Tuning a nanobody against an XRE family regulator

The target is an XRE family transcriptional regulator from Lactobacillales, or possibly a single domain of it. The site is a mostly helical surface where charged side chains surround a tryptophan and a phenylalanine, with a short loop at one edge.

Target sequence: MYADKDKIEWLLFESGKSLYEIQKKSGVAATTVADLAHKRSSIERMRFDNAAKLTKLADQLKEEATE

Starting nanobody: QVQLVESGGGLVQAGGSLRLSCAASGSSISNDAMGWYRQAPGKQRELVATISSGGGTNYADSVKGRFTISRDNAKNTVYLQMNSLKPEDTAVYYCRHSRWEGRTLTYYWGQGTQVTVSS

A model of the two together, with the target as the first chain:
């Protein structure tokens, strides 16, 4: 399990995925995802387990694109 | 050898418009997200707009309704149309290519282009 700030930023702001899809596929709570996306909270200060879940989703989306 | 070259910056009166261009070479942008960032003197670099590989866009609240990001994959180029410019838009504007190679995400930056909006 690991967390990568740049991958989380990519997921939230560059991947083109909706916040609903991100919460659904990552298992991170809707309010947590929304607060990050609207800059009400920061990636640097989030819980490690949530950061790892978002990072894992970013990697999975790129693996699916290469399959 | 991935290179990004911004152009289109300059001096403009408040209320005016500019169109920035970012020409990429050394790799295709077609499968990657692209973005525009800006840095004003004494401030941290901030996101202005992003466009996903599929064309989905995201904007900073401060520029929504005034700026439009677009891409032309055939020309390997990204644009930022800036309308209704304000003095607070004065900054160096940078293009960024977010490129995935396997599980590695790498950012490539352009040199920046100065935008100055006079009151």
């Amino acid at each position: 399990m690991y967390a990568d700030k740049d991958k989380i930023e990519w997921l939230l702001f560059e991947s083109g995925k909706s916040l609903y899809e991100i919460q659904k596929k990552s298992g991170v709570a809707a309010t947590t995802v929304a607060d990050l996306a609207h800059k009400r909270s920061s990636i640097e200060r989030m819980r490690f387990d949530n950061a790892a879940k978002l990072t894992k989703l970013a990697d999975q989306l790129k693996e699916e694109a290469t399959e | 050898q991935v290179q990004l070259v911004e152009s289109g910056g300059g001096l403009v009166q408040a209320g005016g418009s500019l169109r920035l261009s970012c020409a990429a070479s050394g790799s295709s942008i077609s499968n990657d997200a692209m973005g525009w960032y800006r840095q004003a003197p004494g401030k941290q670099r901030e996101l202005v707009a992003t466009i996903s590989s599929g064309g989905g866009t995201n904007y900073a609240d401060s520029v929504k309704g005034r700026f439009t990001i677009s891409r032309d994959n055939a020309k390997n180029t990204v644009y930022l149309q800036m309308n209704s410019l304000k003095p607070e838009d004065t900054a160096v504007y940078y293009c960024r290519h977010s490129r995935w190679e396997g599980r590695t995400l790498t950012y490539y930056w352009g040199q920046g282009t100065q935008v100055t909006v006079s009151s």

All structures and outcomes here are computed rather than measured, so real binding may differ. Numbering runs sequentially along each chain, without an antibody scheme.

In the starting model, target E14 forms a salt bridge with binder R96, hydrogen bonds with binder Y37 and S98, and rests against binder A33 and T50. Target F13 meets binder L47 and T50. The nanobody's CDR3 loop covers much of the remaining site with W100, R103, L105 and Y107. Each step mutates the parent sequence, meaning the best nanobody so far.

1. The predicted consequence of N58I/R96K/W100V is greatly weakened binding. In the parent, binder W100 lies against target K7, W10, A58 and K62, a span that valine is probably too small to cover. The variant cannot be placed reliably, though, and the mutations beside target F13 and E14 may also contribute.

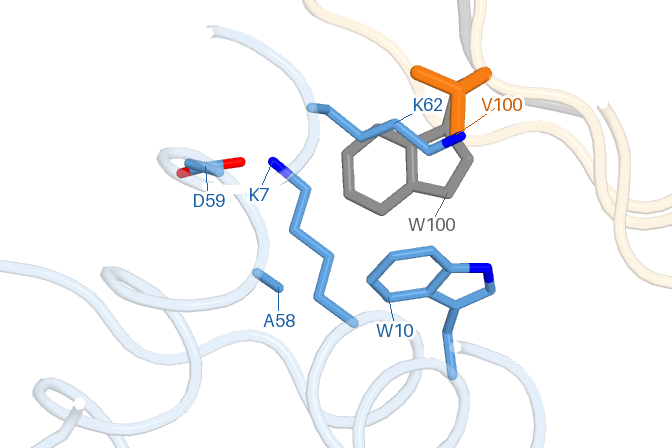
W100V overlaid on the parent's pose near target K7, W10 and K62, with the old side chain gray, the new one orange and target residues blue. The close-ups each come from a single predicted structure, whose polar contacts are dashed; the text goes by what most predictions agree on, which may be fewer bonds.

2. Against the parent sequence, S52G/L105F/Y107I is predicted to bind far more weakly. Binder S52 only grazes the target, whereas L105 sits against target D6, K7 and W10, and binder Y107 hydrogen bonds to the D6 backbone. Reshaping CDR3 or loosening CDR2 with glycine could each explain why no convincing complex emerges.

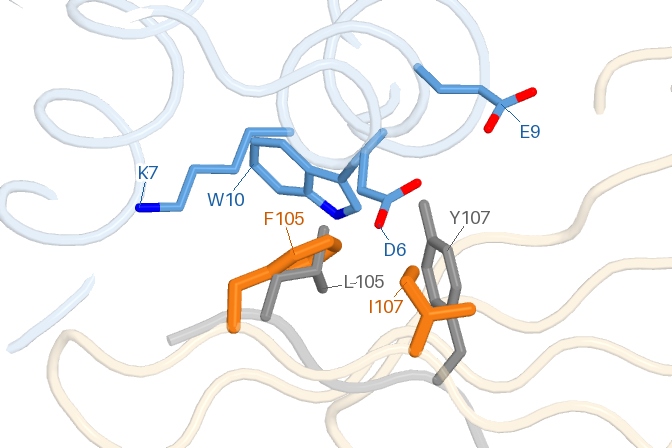
L105F/Y107I beside target D6, K7, E9 and W10.

3. A33L is probably a much worse binder, according to the model. This CDR1 alanine sits directly against target E14. The variant's placement is uncertain, but leucine plausibly crowds the glutamate and its polar partners.

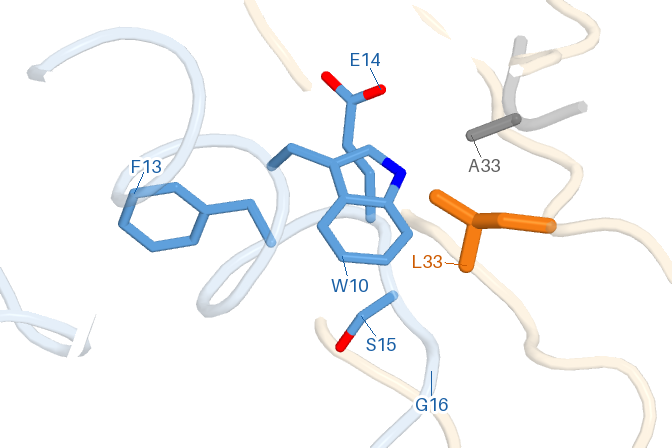
A33L with target W10, F13 and E14.

4. The computed binding verdict on W100D/Y107H is much worsened, with no dependable pose. Aspartate removes the broad ring next to target W10 and would bring negative charge near target D59. Histidine also alters the side chain facing target D6, so the blame cannot be divided.

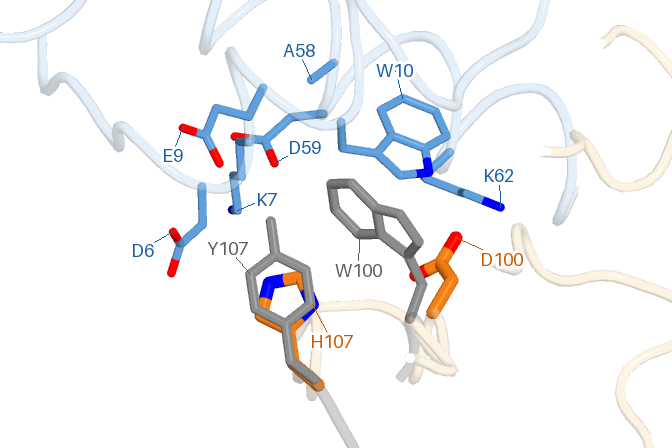
W100D/Y107H on the parent's pose, near target D6, W10 and D59.

5. A33M is expected to weaken binding sharply. Methionine is more flexible than leucine, yet the model again finds no clear way to dock the nanobody. This suggests that the difficulty beside target E14 is side chain size.

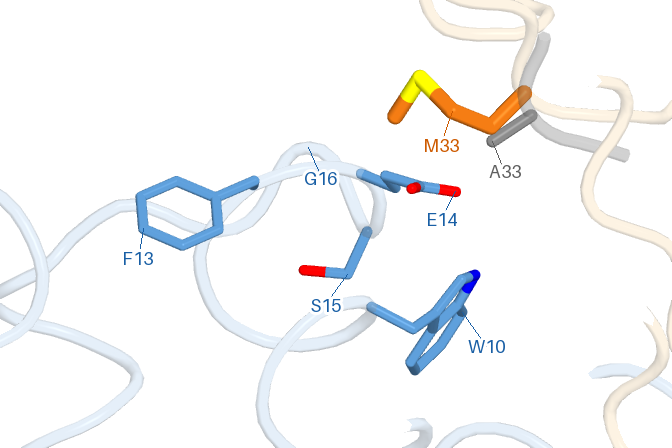
A33M with target W10, F13 and E14.

6. Compared with the parent, S98N/R103K/Y107H has far weaker modelled binding. The original side chains hydrogen bond to target E14, pair with target E63 and hydrogen bond to the target D6 backbone, respectively. Their replacements remain polar but differ in reach, which may be why the complex becomes uncertain.

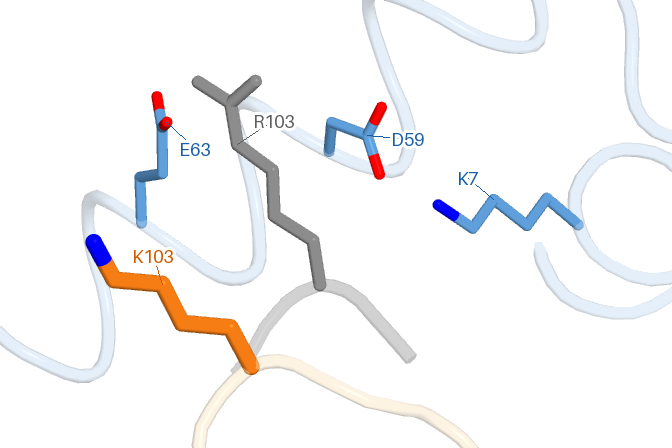
R103K on the parent's pose, near target K7, D59 and E63.

7. The model marks A33Y as probably a much poorer binder and offers no trustworthy pose. Leucine, methionine and now tyrosine all fare badly as lone mutations, supporting the idea that there is little spare room against target E14.

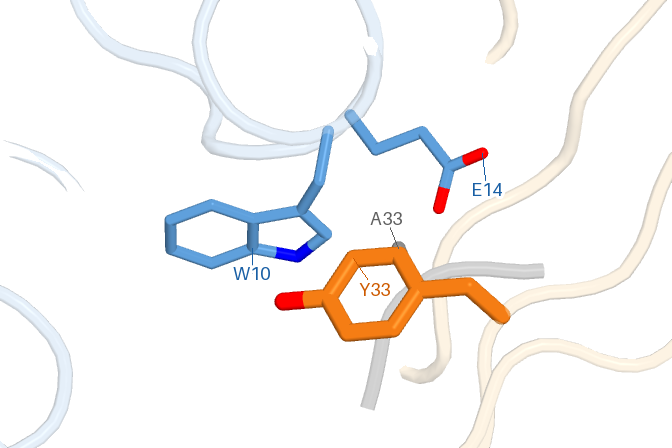
A33Y beside target W10 and E14.

8. For S52D/R103Y/L105D, the predicted verdict is greatly worsened binding. The binder gives up the arginine that pairs with target E63 and adds aspartates near target E14 and D6. Charge repulsion is a reasonable guess, although the new contacts cannot be read reliably.

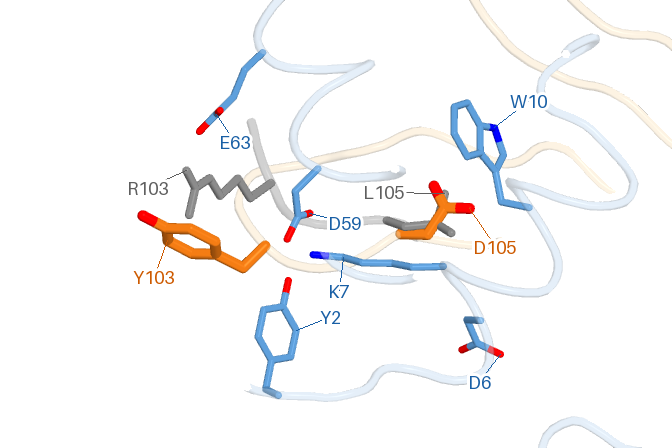
R103Y/L105D on the parent's pose, near target D6, K7, W10 and E63.

9. S52D/N58R/W100F brings a large loss in predicted binding and leaves the pose unresolved. Phenylalanine keeps an aromatic ring for the patch around target W10, but offers less surface than tryptophan. The new charges near target E14 and F13 could matter just as much.

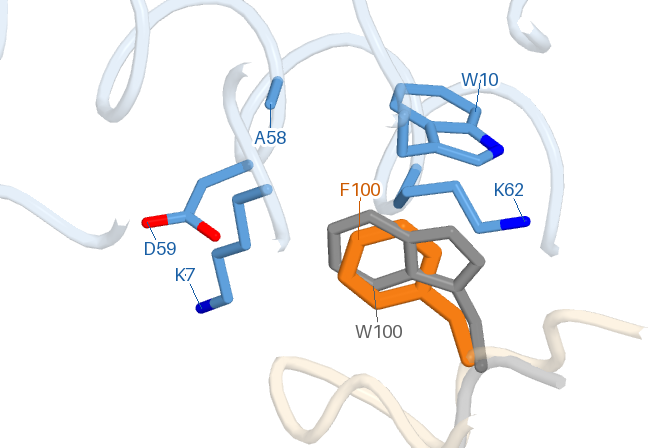
W100F among target K7, W10, A58 and K62.

10. N58L is predicted to bind more strongly than the parent. The CDR2 asparagine only brushes target F13, while leucine settles against its ring. A nonpolar side chain probably buries this aromatic surface better. The variant becomes the parent sequence.

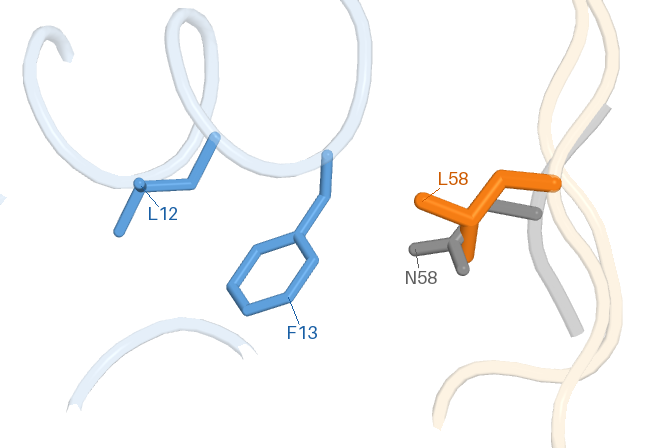
N58L beside target L12 and F13.

11. W100Y/L105F/Y107L reads as a probably much worse binder in the model. Binder Y100 gains a hydrogen bond to target D59 but leaves A58, binder F105 keeps the leucine's partners, and binder L107 touches target D6 without a hydrogen bond. Elsewhere, binder R96 gains a salt bridge to target E9, but the backbones of binder N31 and R103 lose hydrogen bonds to target K62 and K7, and R103 parts from target D59. The new contacts apparently cannot make up for a less well seated loop.

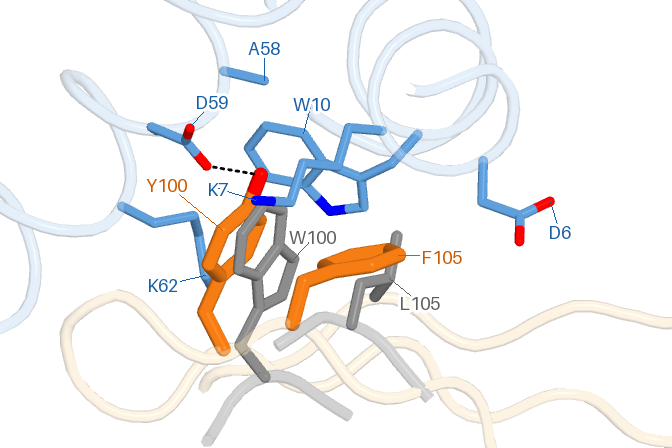
W100Y/L105F with target D6, K7, W10, D59 and K62.

12. The computed verdict on G56E/R96K is improved binding, and both mutations carry forward. Binder G56 has no consistent partner, whereas glutamate reaches target G16 in the loop. Lysine preserves the salt bridge to target E14. The added loop contact may help, but neither mutation is tested alone. Evidently R96K, also present in step 1, can be accommodated.

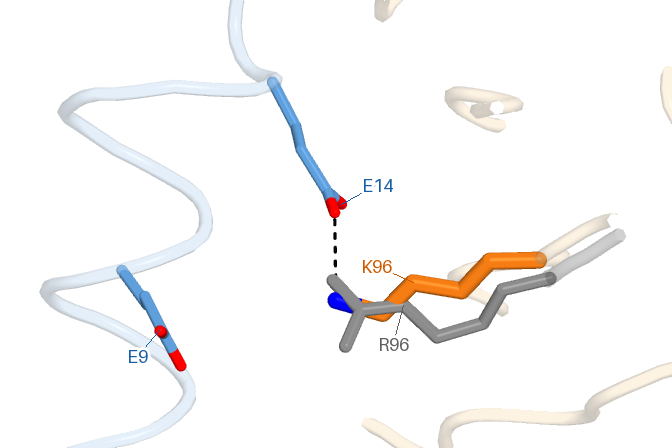
R96K near target E9 and E14.

13. The expected consequence of R103T/Y107F is much weaker binding, with no well defined complex. Threonine cannot reproduce the salt bridge to target E63, and phenylalanine lacks the hydroxyl for bonding to the target D6 backbone. This step alone cannot tell us which loss matters.

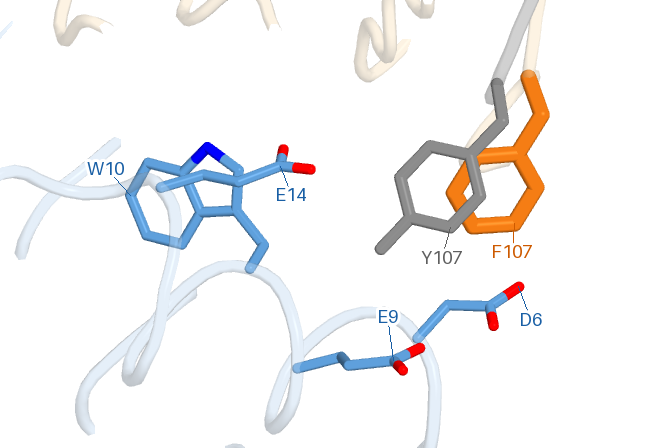
Y107F on the parent's pose, near target D6, E9 and W10.

14. Next to the parent, L58E/S98D/L105I is far weaker in predicted binding and cannot be docked with confidence. Glutamate replaces the nonpolar partner of target F13, while aspartate would face the like charge of target E14. Both seem unfavorable, and isoleucine's different branching may also fit poorly near target W10.

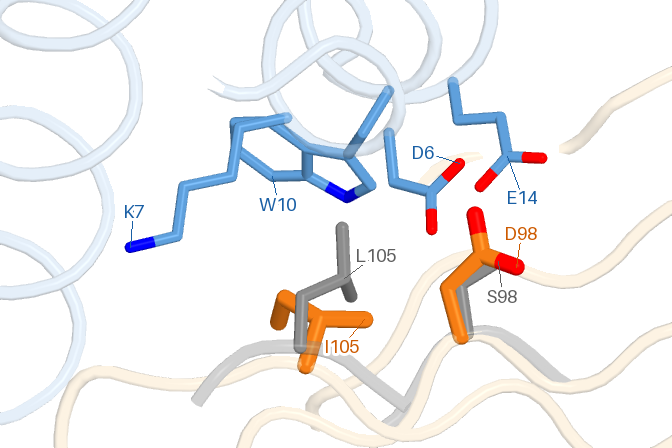
S98D/L105I on the parent's pose, near target D6, K7, W10 and E14.

15. The model rates S30R/T104S/Y107F as probably a better binder, and it becomes the parent sequence. Binder positions 30 and 104 make no lasting target contact before or after. Binder F107 stays against target D6 without the hydrogen bond, and binder K96 gains a salt bridge to target E9. No single mutation can take the credit, but the hydroxyl looks dispensable, which points toward R103T as the trouble in step 13.

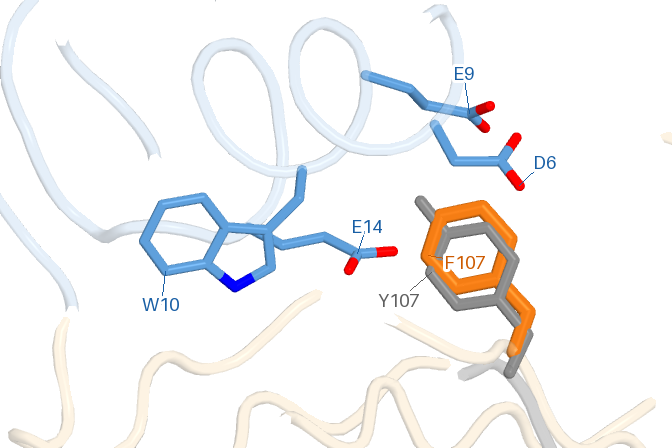
Y107F with target D6, E9, W10 and E14.

16. For F107H, the modelled verdict is worsened binding. Histidine keeps only a faint contact with target D6, and binder K96 loses its bridge to target E9. The larger, less polar phenyl ring may both fill this space and help position the lysine, so F107 stays.

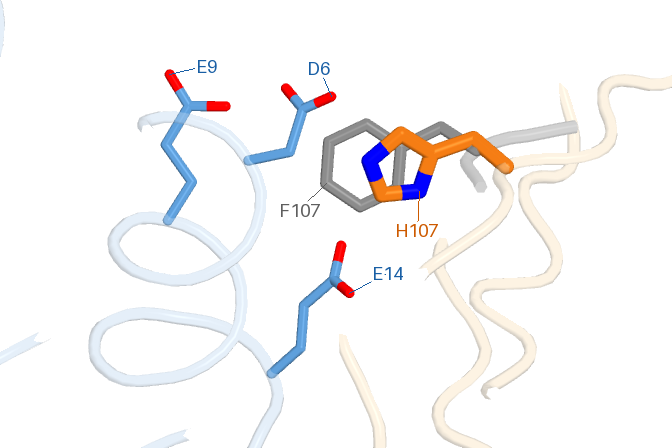
F107H beside target D6, E9 and E14.

17. N31Y/K96R/S98K greatly weakens predicted binding, and the pose becomes unreliable. Lysine might seem a good partner for target E14, but it is much longer than the serine bonded there and may crowd the site. Changing the partner of target E9, or adding bulk near target K62, could also contribute.

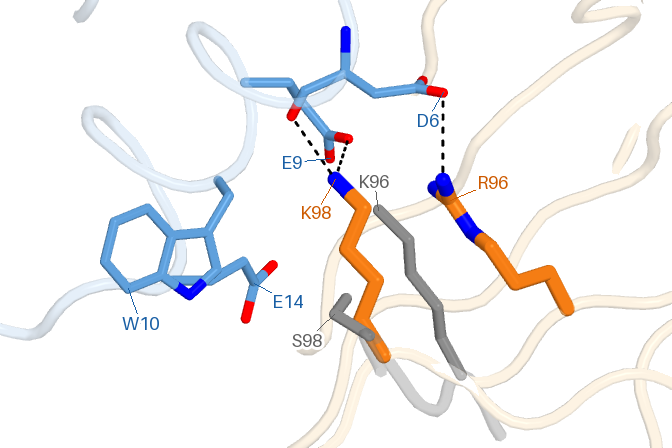
K96R/S98K near target E9, W10 and E14.

18. Relative to the parent, S98M/R103Y/L105V is expected to bind far more weakly. It removes the hydroxyl serving target E14 and the charge serving target E63, and shortens the side chain against target W10. With no credible pose, these effects cannot be separated.

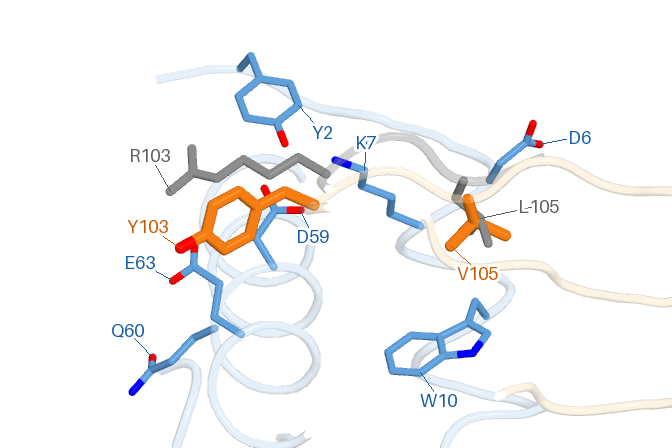
R103Y/L105V on the parent's pose, near target K7, W10 and E63.

19. L58V/R103V/L105N is probably a much worse binder by prediction, with no settled placement. The valines offer less reach toward target F13 and no charge for target E63, while asparagine puts a polar group by target W10. Each could plausibly cost a useful contact, and the parent is kept.

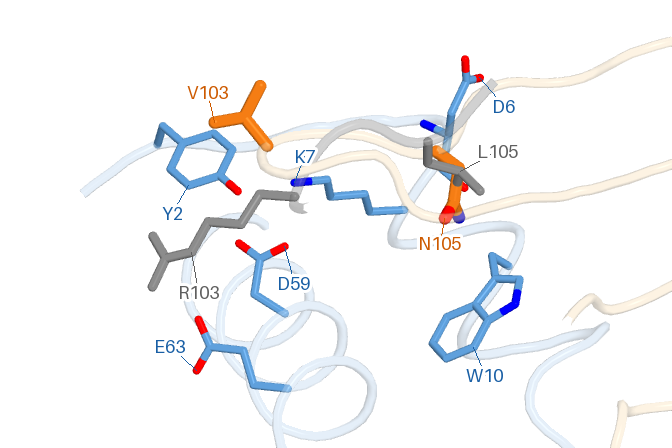
R103V/L105N on the parent's pose, near target D6, W10 and E63.

The best design is the one from step 15, carrying S30R/G56E/N58L/R96K/T104S/Y107F. It is predicted to bind far better than the starting nanobody, and its interface is modelled with confidence.

Final nanobody: QVQLVESGGGLVQAGGSLRLSCAASGSSIRNDAMGWYRQAPGKQRELVATISSGGETLYADSVKGRFTISRDNAKNTVYLQMNSLKPEDTAVYYCKHSRWEGRSLTFYWGQGTQVTVSS

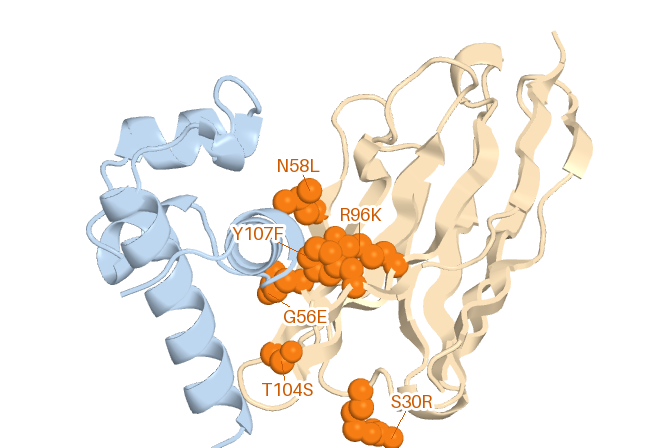
The final complex, with the target pale blue, the binder pale orange and side chains that differ from the start as orange spheres.

The predictions favor a compact polar setting for target E14: binder Y37 and S98 for hydrogen bonds, T50 and a small A33 alongside, and a positive K96 that also reaches target E9. Target F13 suits nonpolar partners, binder L47 and L58, and N58L is the only gain traced to a single mutation. Binder E56 extends the interface to target G16, though its own contribution is unproven.

Along CDR3, the predictions favor a broad W100 and an aliphatic L105 against target K7 and W10, a long, positive R103 for target E63, and a phenyl ring at 107 against target D6. They argue most directly against bulk at binder position 33 and histidine at 107. Replacing binder S98, W100, R103 or L105 also looks risky: every such variant fares far worse, although each carries other mutations too.